# Edits to a minibinder against a Sphingobium DUF2218 protein

The target is a DUF2218 domain-containing protein from an unclassified Sphingobium.

Target sequence: MAESHVTIATTNSRRYQSQLCKHWGHKLNVEEHETHAIVKLPQALLTMHADDDALNVHLRADEAEGLEAMKHVVTSHLDRFAFREAPFDYLWNDA

Starting binder sequence: MNKKKLTREEEVDEFLDDFMFELNRADGFDLYSPATKEQIELNRKIFKALKKKILSWDKFKKKQ

Folding the sequences together gives this model.
């Protein structure tokens, strides 16, 4: 079991969460709730929580290698959609 | 009651953010394709060019 989280400072947090959910919603299991979203990635469970000034991102994986791979998947998509602000400083905090 | 509304510049930003998102999705990138520096830089150039054109067009129409 491997976990990590990162808080991304942005005032566009809700837009990025919505964009990621919309993009993946046709390919993956996506659950959107009022305060958070859950995406079943191939090697990790992604949970996002958007505050007014931050996007909080959590990944939980069975193996460390899967966790690291899914970090790259998440950050590469976010950088692409958030192209005006990218790159973010992804300071992942591993558990 | 009047609430503070988006400025025209902010409206154009929102429009272009939505437009670029849909354009980038239509490009067919998949779950594992990482964004390249070149792709990000191109998106910025396109965004800036479109925004400049829209805003300058607004000013042109106001002077007619």
């Amino acid at each position: 079991m491997a976990e990590s989280h990162v808080t991304i400072a942005t005032t566009n947090s809700r837009r990025y969460q919505s964009q990621l959910c919309k993009h993946w919603g046709h390919k993956l299991n996506v659950e959107e709730h009022e305060t958070h979203a859950i995406v079943k990635l191939p090697q990790a469970l992604l949970t996002m929580h958007a505050d007014d000034d931050a996007l909080n991102v959590h990944l939980r994986a069975d193996e460390a290698e899967g966790l690291e791979a899914m970090k790259h998947v998440v950050t590469s998509h976010l950088d692409r959609f958030a192209f005006r602000e990218a790159p973010f400083d992804y300071l992942w905090n591993d558990a | 009651m009047n609430k503070k509304k988006l400025t025209r510049e902010e409206e154009v930003d929102e429009f272009l953010d939505d437009f670029m998102f849909e354009l980038n999705r239509a490009d067919g990138f998949d779950l594992y394709s990482p964004a390249t520096k070149e792709q990000i830089e191109l998106n910025r150039k396109i965004f800036k060019a479109l925004k400049k054109k829209i805003l300058s067009w607004d000013k042109f129409k106001k002077k007619q």

All structures and binding outcomes described here come from computed predictions of the interface, and none has been measured.

## L31S and S33E

The first variant combines L31S and S33E and leaves predicted binding about the same. Binder L31, in a loop, gives up nonpolar contact with target W24, P42 and V73, while the backbones of S31 and E33 hydrogen-bond to target H77 and R80, respectively. These changes may offset each other. The starting design remains the parent, on which new edits are made.

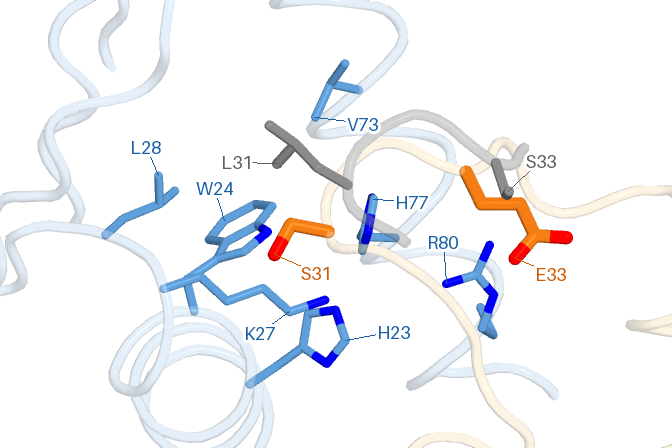
L31S and S33E (old side chains gray, new orange), with target H23, W24, V73, H77 and R80 in blue. Only one of the repeated predictions is pictured each time, with dashes for its possible hydrogen bonds; only those that persist from model to model count as bonds in the text.

## D13E, M20R and F29M

Together, D13E, M20R and F29M give a predicted loss and are dropped. The variant cannot be placed reliably on the target. In the parent, binder M20 lies against target F83, and binder F29 against target H23, H77, R80 and F81. Disturbing this largely aromatic packing is a plausible cause, though no edit is isolated.

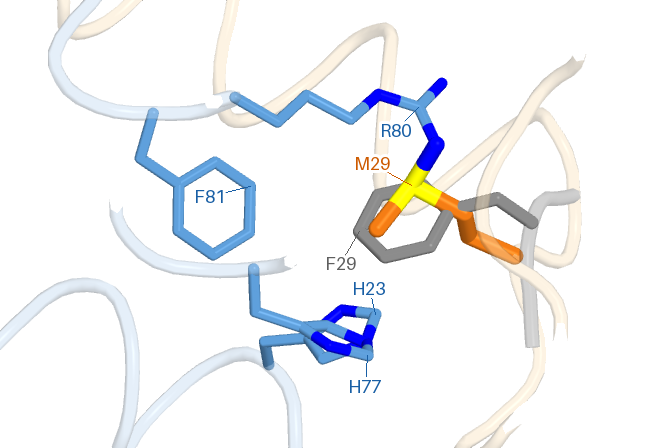
F29M beside target H23, H77, R80 and F81.

## D17Q and R25S

The helix 1 pair D17Q and R25S is computed to be favorable, and this variant becomes the parent. Binder Q17 still touches target R15 and R84, without the aspartate's salt bridges. Binder S25 exchanges the arginine's contacts with target K22 and H23 for a hydrogen bond to H23 and contact with F81. Either edit could be responsible.

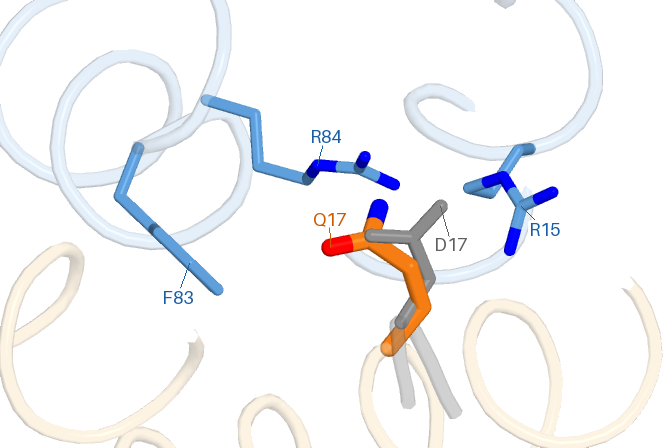
D17Q with target R15, F83 and R84.

## L31S

On its own, L31S is computed to be neutral and is not kept. The leucine rests against target P42 and V73, whereas the serine only grazes target H77 and R80. This suggests that the leucine's nonpolar contact contributes little.

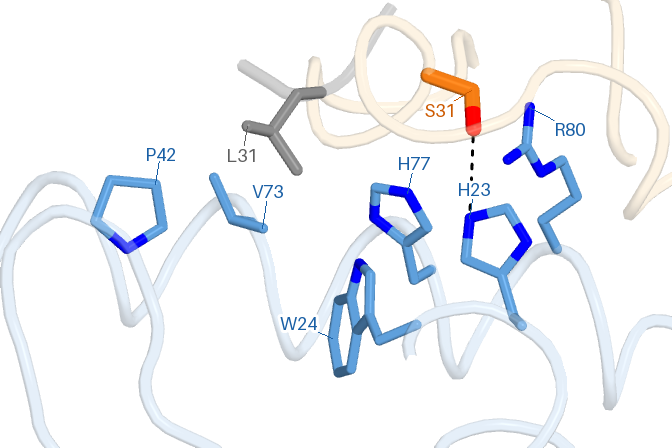
L31S near target P42, V73, H77 and R80.

## E14W

E14W makes a poorer predicted binder, so the parent stands. In helix 1, a salt bridge to target R15 gives way to tryptophan packing against the same arginine. Charge pairing appears to suit this site better than a bulky ring.

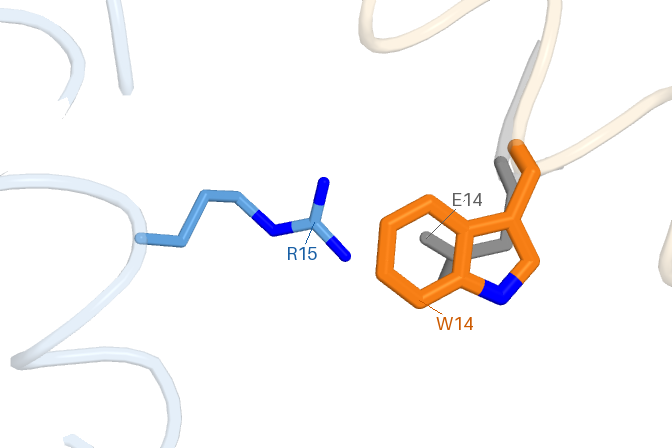
E14W next to target R15.

## S25Q and Q39R

Combining S25Q with Q39R brings no clear predicted change, and neither is retained. Binder Q25 keeps the hydrogen bond to target H23 but leaves F81. In helix 2, binder R39 lies against target R80, which the glutamine hardly reached. The added contact may be cancelled by the closeness of the positive charges.

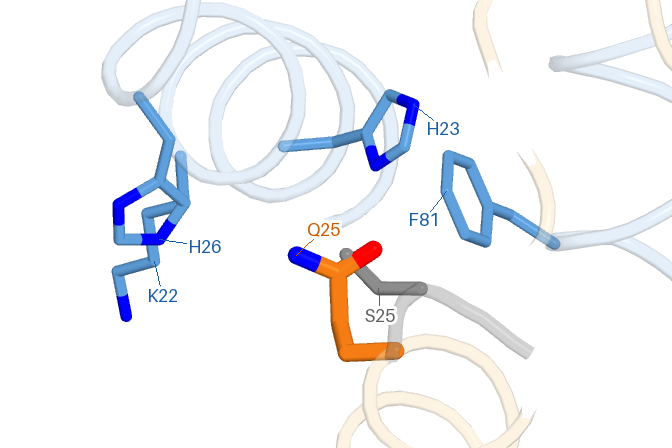
S25Q among target K22, H23, H26 and F81.

## L31S, Q39E and N43S

L31S, Q39E and N43S yield a predicted gain, and all three pass into the parent. Binder E39 forms a salt bridge with target R80, the backbone of binder S31 hydrogen-bonds to target S76, and binder S43 preserves contact with target F83. Binder N24 also gains a bond to the target R80 backbone. The new charge pair is an attractive explanation, but its share cannot be separated.

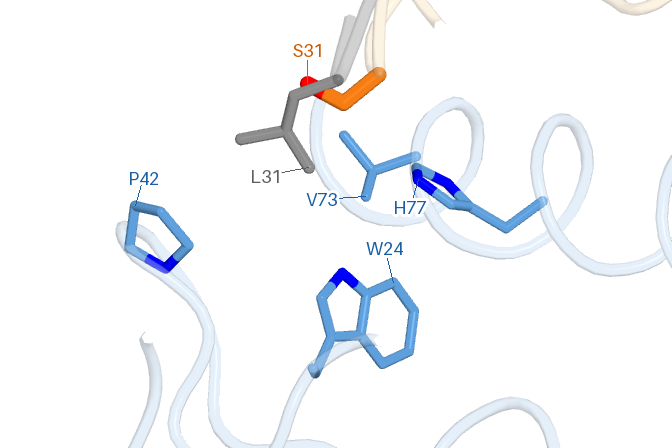
L31S with target W24, P42, V73 and H77.

## S25Q

Made alone, S25Q is computed to be unfavorable and is discarded. The glutamine hydrogen-bonds to target H23 and H26 but loses F81, and the binder shifts position. Binder F21 parts from target H23, and binder N24 loses its bond to the target R80 backbone. In this parent, the rearrangement seems to cost more than the new bonds return.

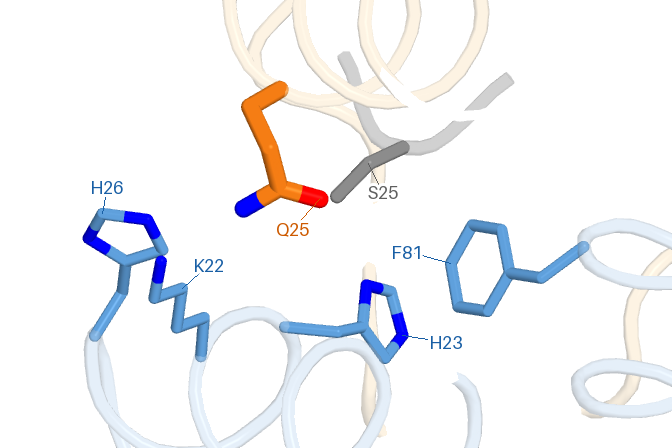
S25Q beside target K22, H23, H26 and F81.

## I40L

The helix 2 edit I40L produces a better predicted binder and is carried forward. Leucine touches target F83 and A86, just as isoleucine does, and neighboring binder E39 adds packing against target R80. The different branching may let the helix settle more snugly, although the contacts at position 40 do not explain the result.

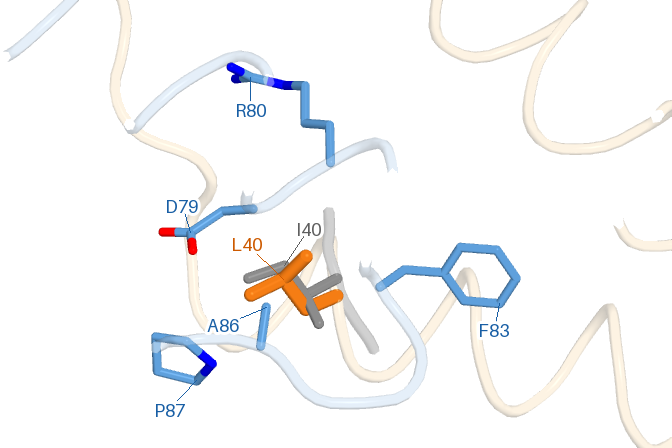
I40L near target D79, R80, F83, A86 and P87.

## F21T and S43F

F21T with S43F causes a large predicted loss, leaving the parent unchanged. From helix 1, binder F21 spans target Q19, K22, H23 and F81, but the smaller threonine reaches only Q19 and F81. Binder F43 touches target F83, as the serine does, while hydrogen bonds from binder N24 and S31 disappear. Removing the ring at 21 is a likely cause, though bulk at 43 may contribute.

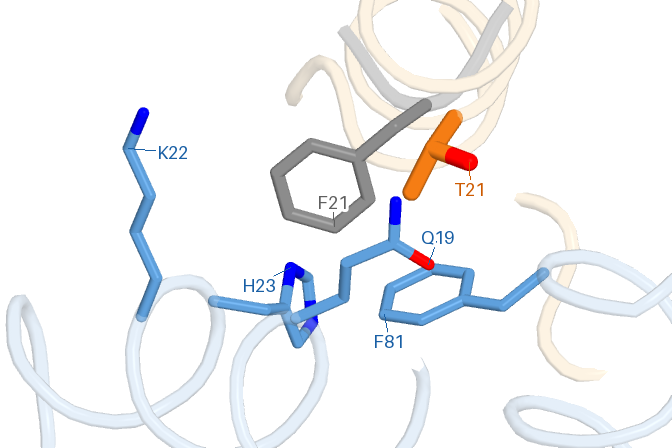
F21T with target Q19, K22, H23 and F81.

## F21L and S25E

The variant carrying F21L and S25E is a far poorer predicted binder and is set aside. Leucine, like threonine, misses target K22 and H23. Binder E25 still hydrogen-bonds to target H23 but loses F81. Hydrophobicity alone may be insufficient at position 21, although the second edit confounds the comparison.

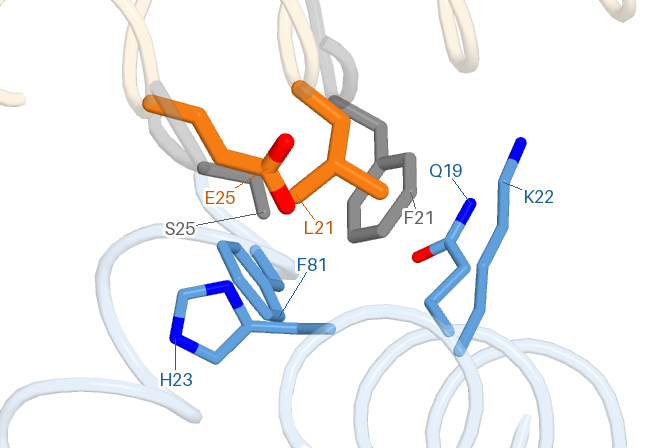
F21L and S25E among target Q19, K22, H23 and F81.

## F21Y

F21Y results in a predicted loss, and the parent keeps phenylalanine. Tyrosine retains contact with target Q19, K22, H23 and F81 and adds a hydrogen bond to the H23 backbone, so the contacts do not account for the outcome. One possibility is that removing water from the hydroxyl costs more than the bond repays.

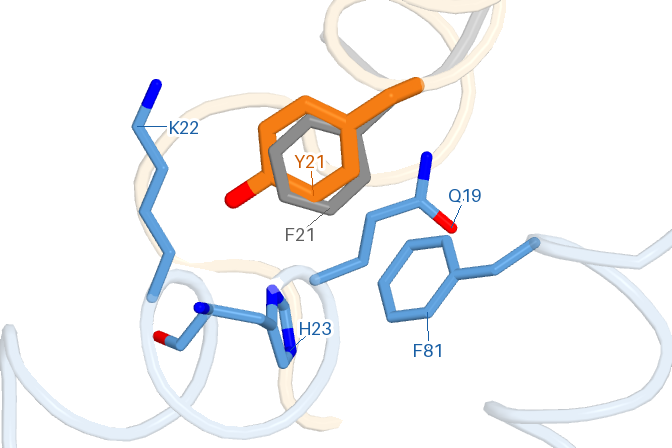
F21Y beside target Q19, K22, H23 and F81.

## P34D and E39K

P34D and E39K together are computed to be strongly unfavorable and are not adopted. In the parent, target R80 is held by a hydrogen bond to the backbone of binder P34 and a salt bridge with binder E39. Neither replacement keeps a stable target contact, and binder S33 also lets go of that arginine. Charge repulsion from lysine and a looser loop without proline could both contribute.

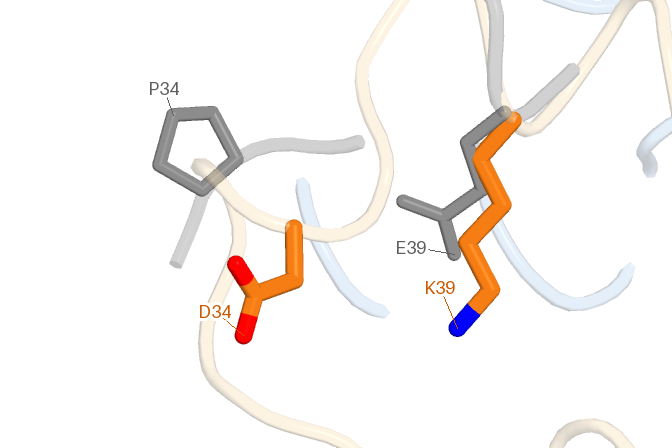
P34D and E39K, with the old binder laid onto the new pose and no target residue close enough to draw.

## S25R

S25R, which restores the starting residue, gives a predicted gain and enters the parent. The arginine keeps the serine's hydrogen bond to target H23 and its contact with F81, and also lies against H23. Binder F29 gains contact with target F81, and binder Q17 with target R15 and F83. Broader packing apparently outweighs both the nearby positive charge of target K22 and the lost salt bridge between binder E14 and target R15.

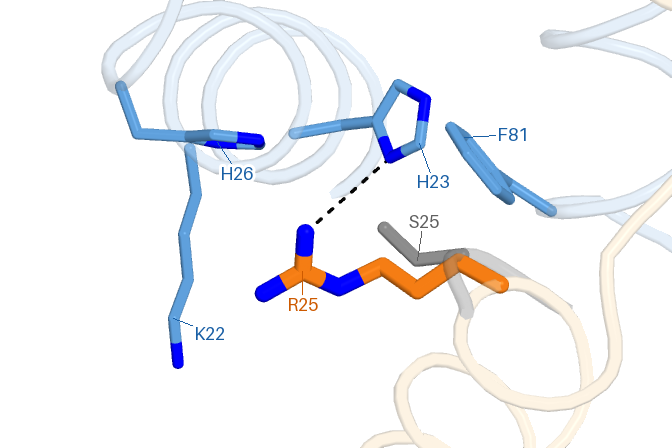
S25R with target K22, H23, H26 and F81.

## F21M, Y32S and A35D

With F21M, Y32S and A35D, the predicted loss is large, and the parent is retained. No dependable model of the complex emerges. The edits remove the binder F21 ring and the Y32 ring, which covers target A69, M70 and V73, and put a charge where binder A35 meets target R80. Lost aromatic packing is a reasonable inference, but individual effects are unknown.

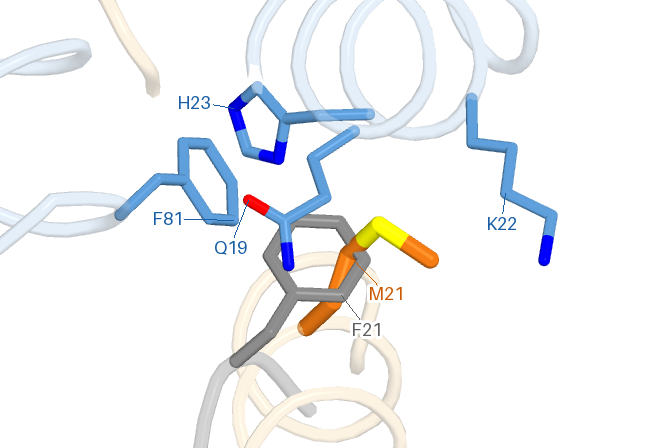
F21M near target Q19, K22, H23 and F81.

## S33E

S33E alone makes a poorer predicted binder and is rejected. The backbone of binder S33 hydrogen-bonds to target S76 and R80, whereas E33 keeps only the bond to R80. Binder F29 also trades packing against target H77 for a backbone hydrogen bond. In the starting design the serine had no such bonds to lose, which may explain why this edit was tolerated there alongside L31S.

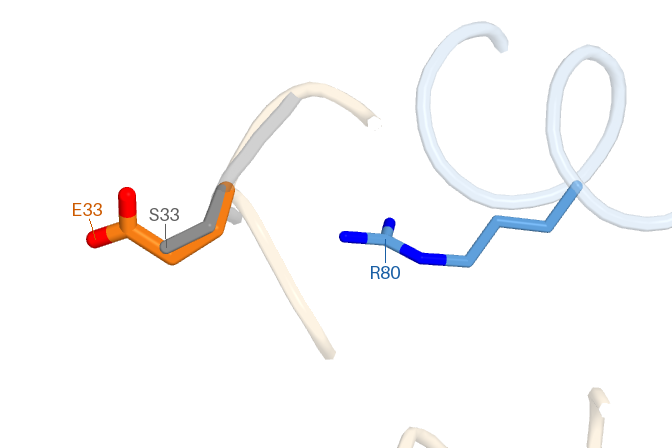
S33E next to target R80.

## D13E, E22R and E39K

The combination of D13E, E22R and E39K is computed to be highly unfavorable and is not kept. Its placement on the target is uncertain. In the parent, binder D13, E22 and E39 form salt bridges with target R84, K22 and R80, respectively. The two charge reversals probably turn attraction into repulsion, though an effect of the longer acid at 13 cannot be excluded.

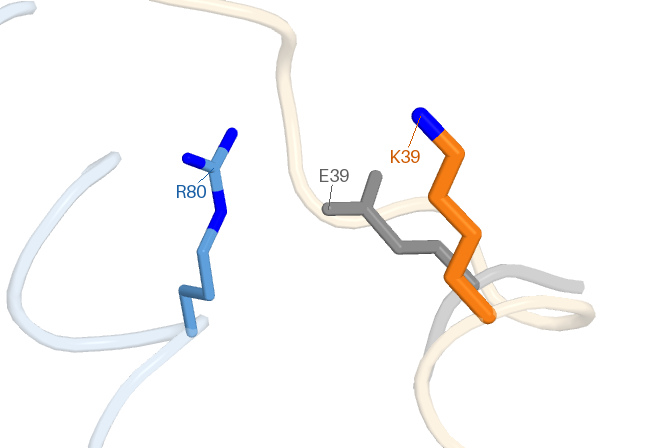
E39K beside target R80.

## The final design: D17Q, L31S, Q39E, I40L and N43S

The best design is the parent established by S25R, which undoes the earlier R25S and leaves five net edits. It is a far better predicted binder than the starting design, and its interface is modelled with confidence.

Final binder sequence: MNKKKLTREEEVDEFLQDFMFELNRADGFDSYSPATKEELELSRKIFKALKKKILSWDKFKKKQ

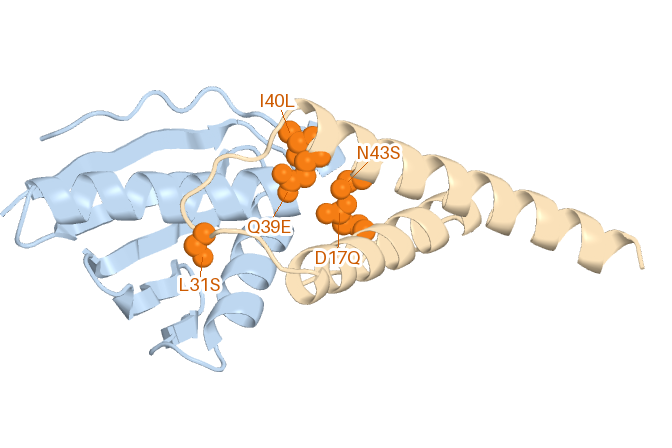
The final complex, with the target pale blue, the binder pale orange and side chains that differ from the start as orange spheres.

## What the predictions favor

The predictions favor close packing around target H23, F81 and F83. On binder helix 1, phenylalanine is the preferred residue among those tried at 21, and arginine is preferred at 25 once the other edits are present. Binder M20, L40, R44 and F47 surround target F83, with leucine favored over isoleucine at 40. In the binder loop, F29 meets target H77 and F81, and Y32 covers target A69, M70 and V73, although neither ring is tested alone.

The target's basic residues appear to call for acids at binder positions 13, 22 and 39, facing target R84, K22 and R80. Salt bridges are not needed everywhere, since neutral Q17 serves in the final binder. Binder S31, S33 and P34 present backbone hydrogen bonds to target S76 and R80, and a small serine suffices at 43.

As single edits, F21Y, S25Q, S33E and E14W are disfavored. Evidence from combined edits also argues against non-aromatic residues at binder position 21, replacing M20 or the loop's rings and proline, and positive charges at 22 or 39.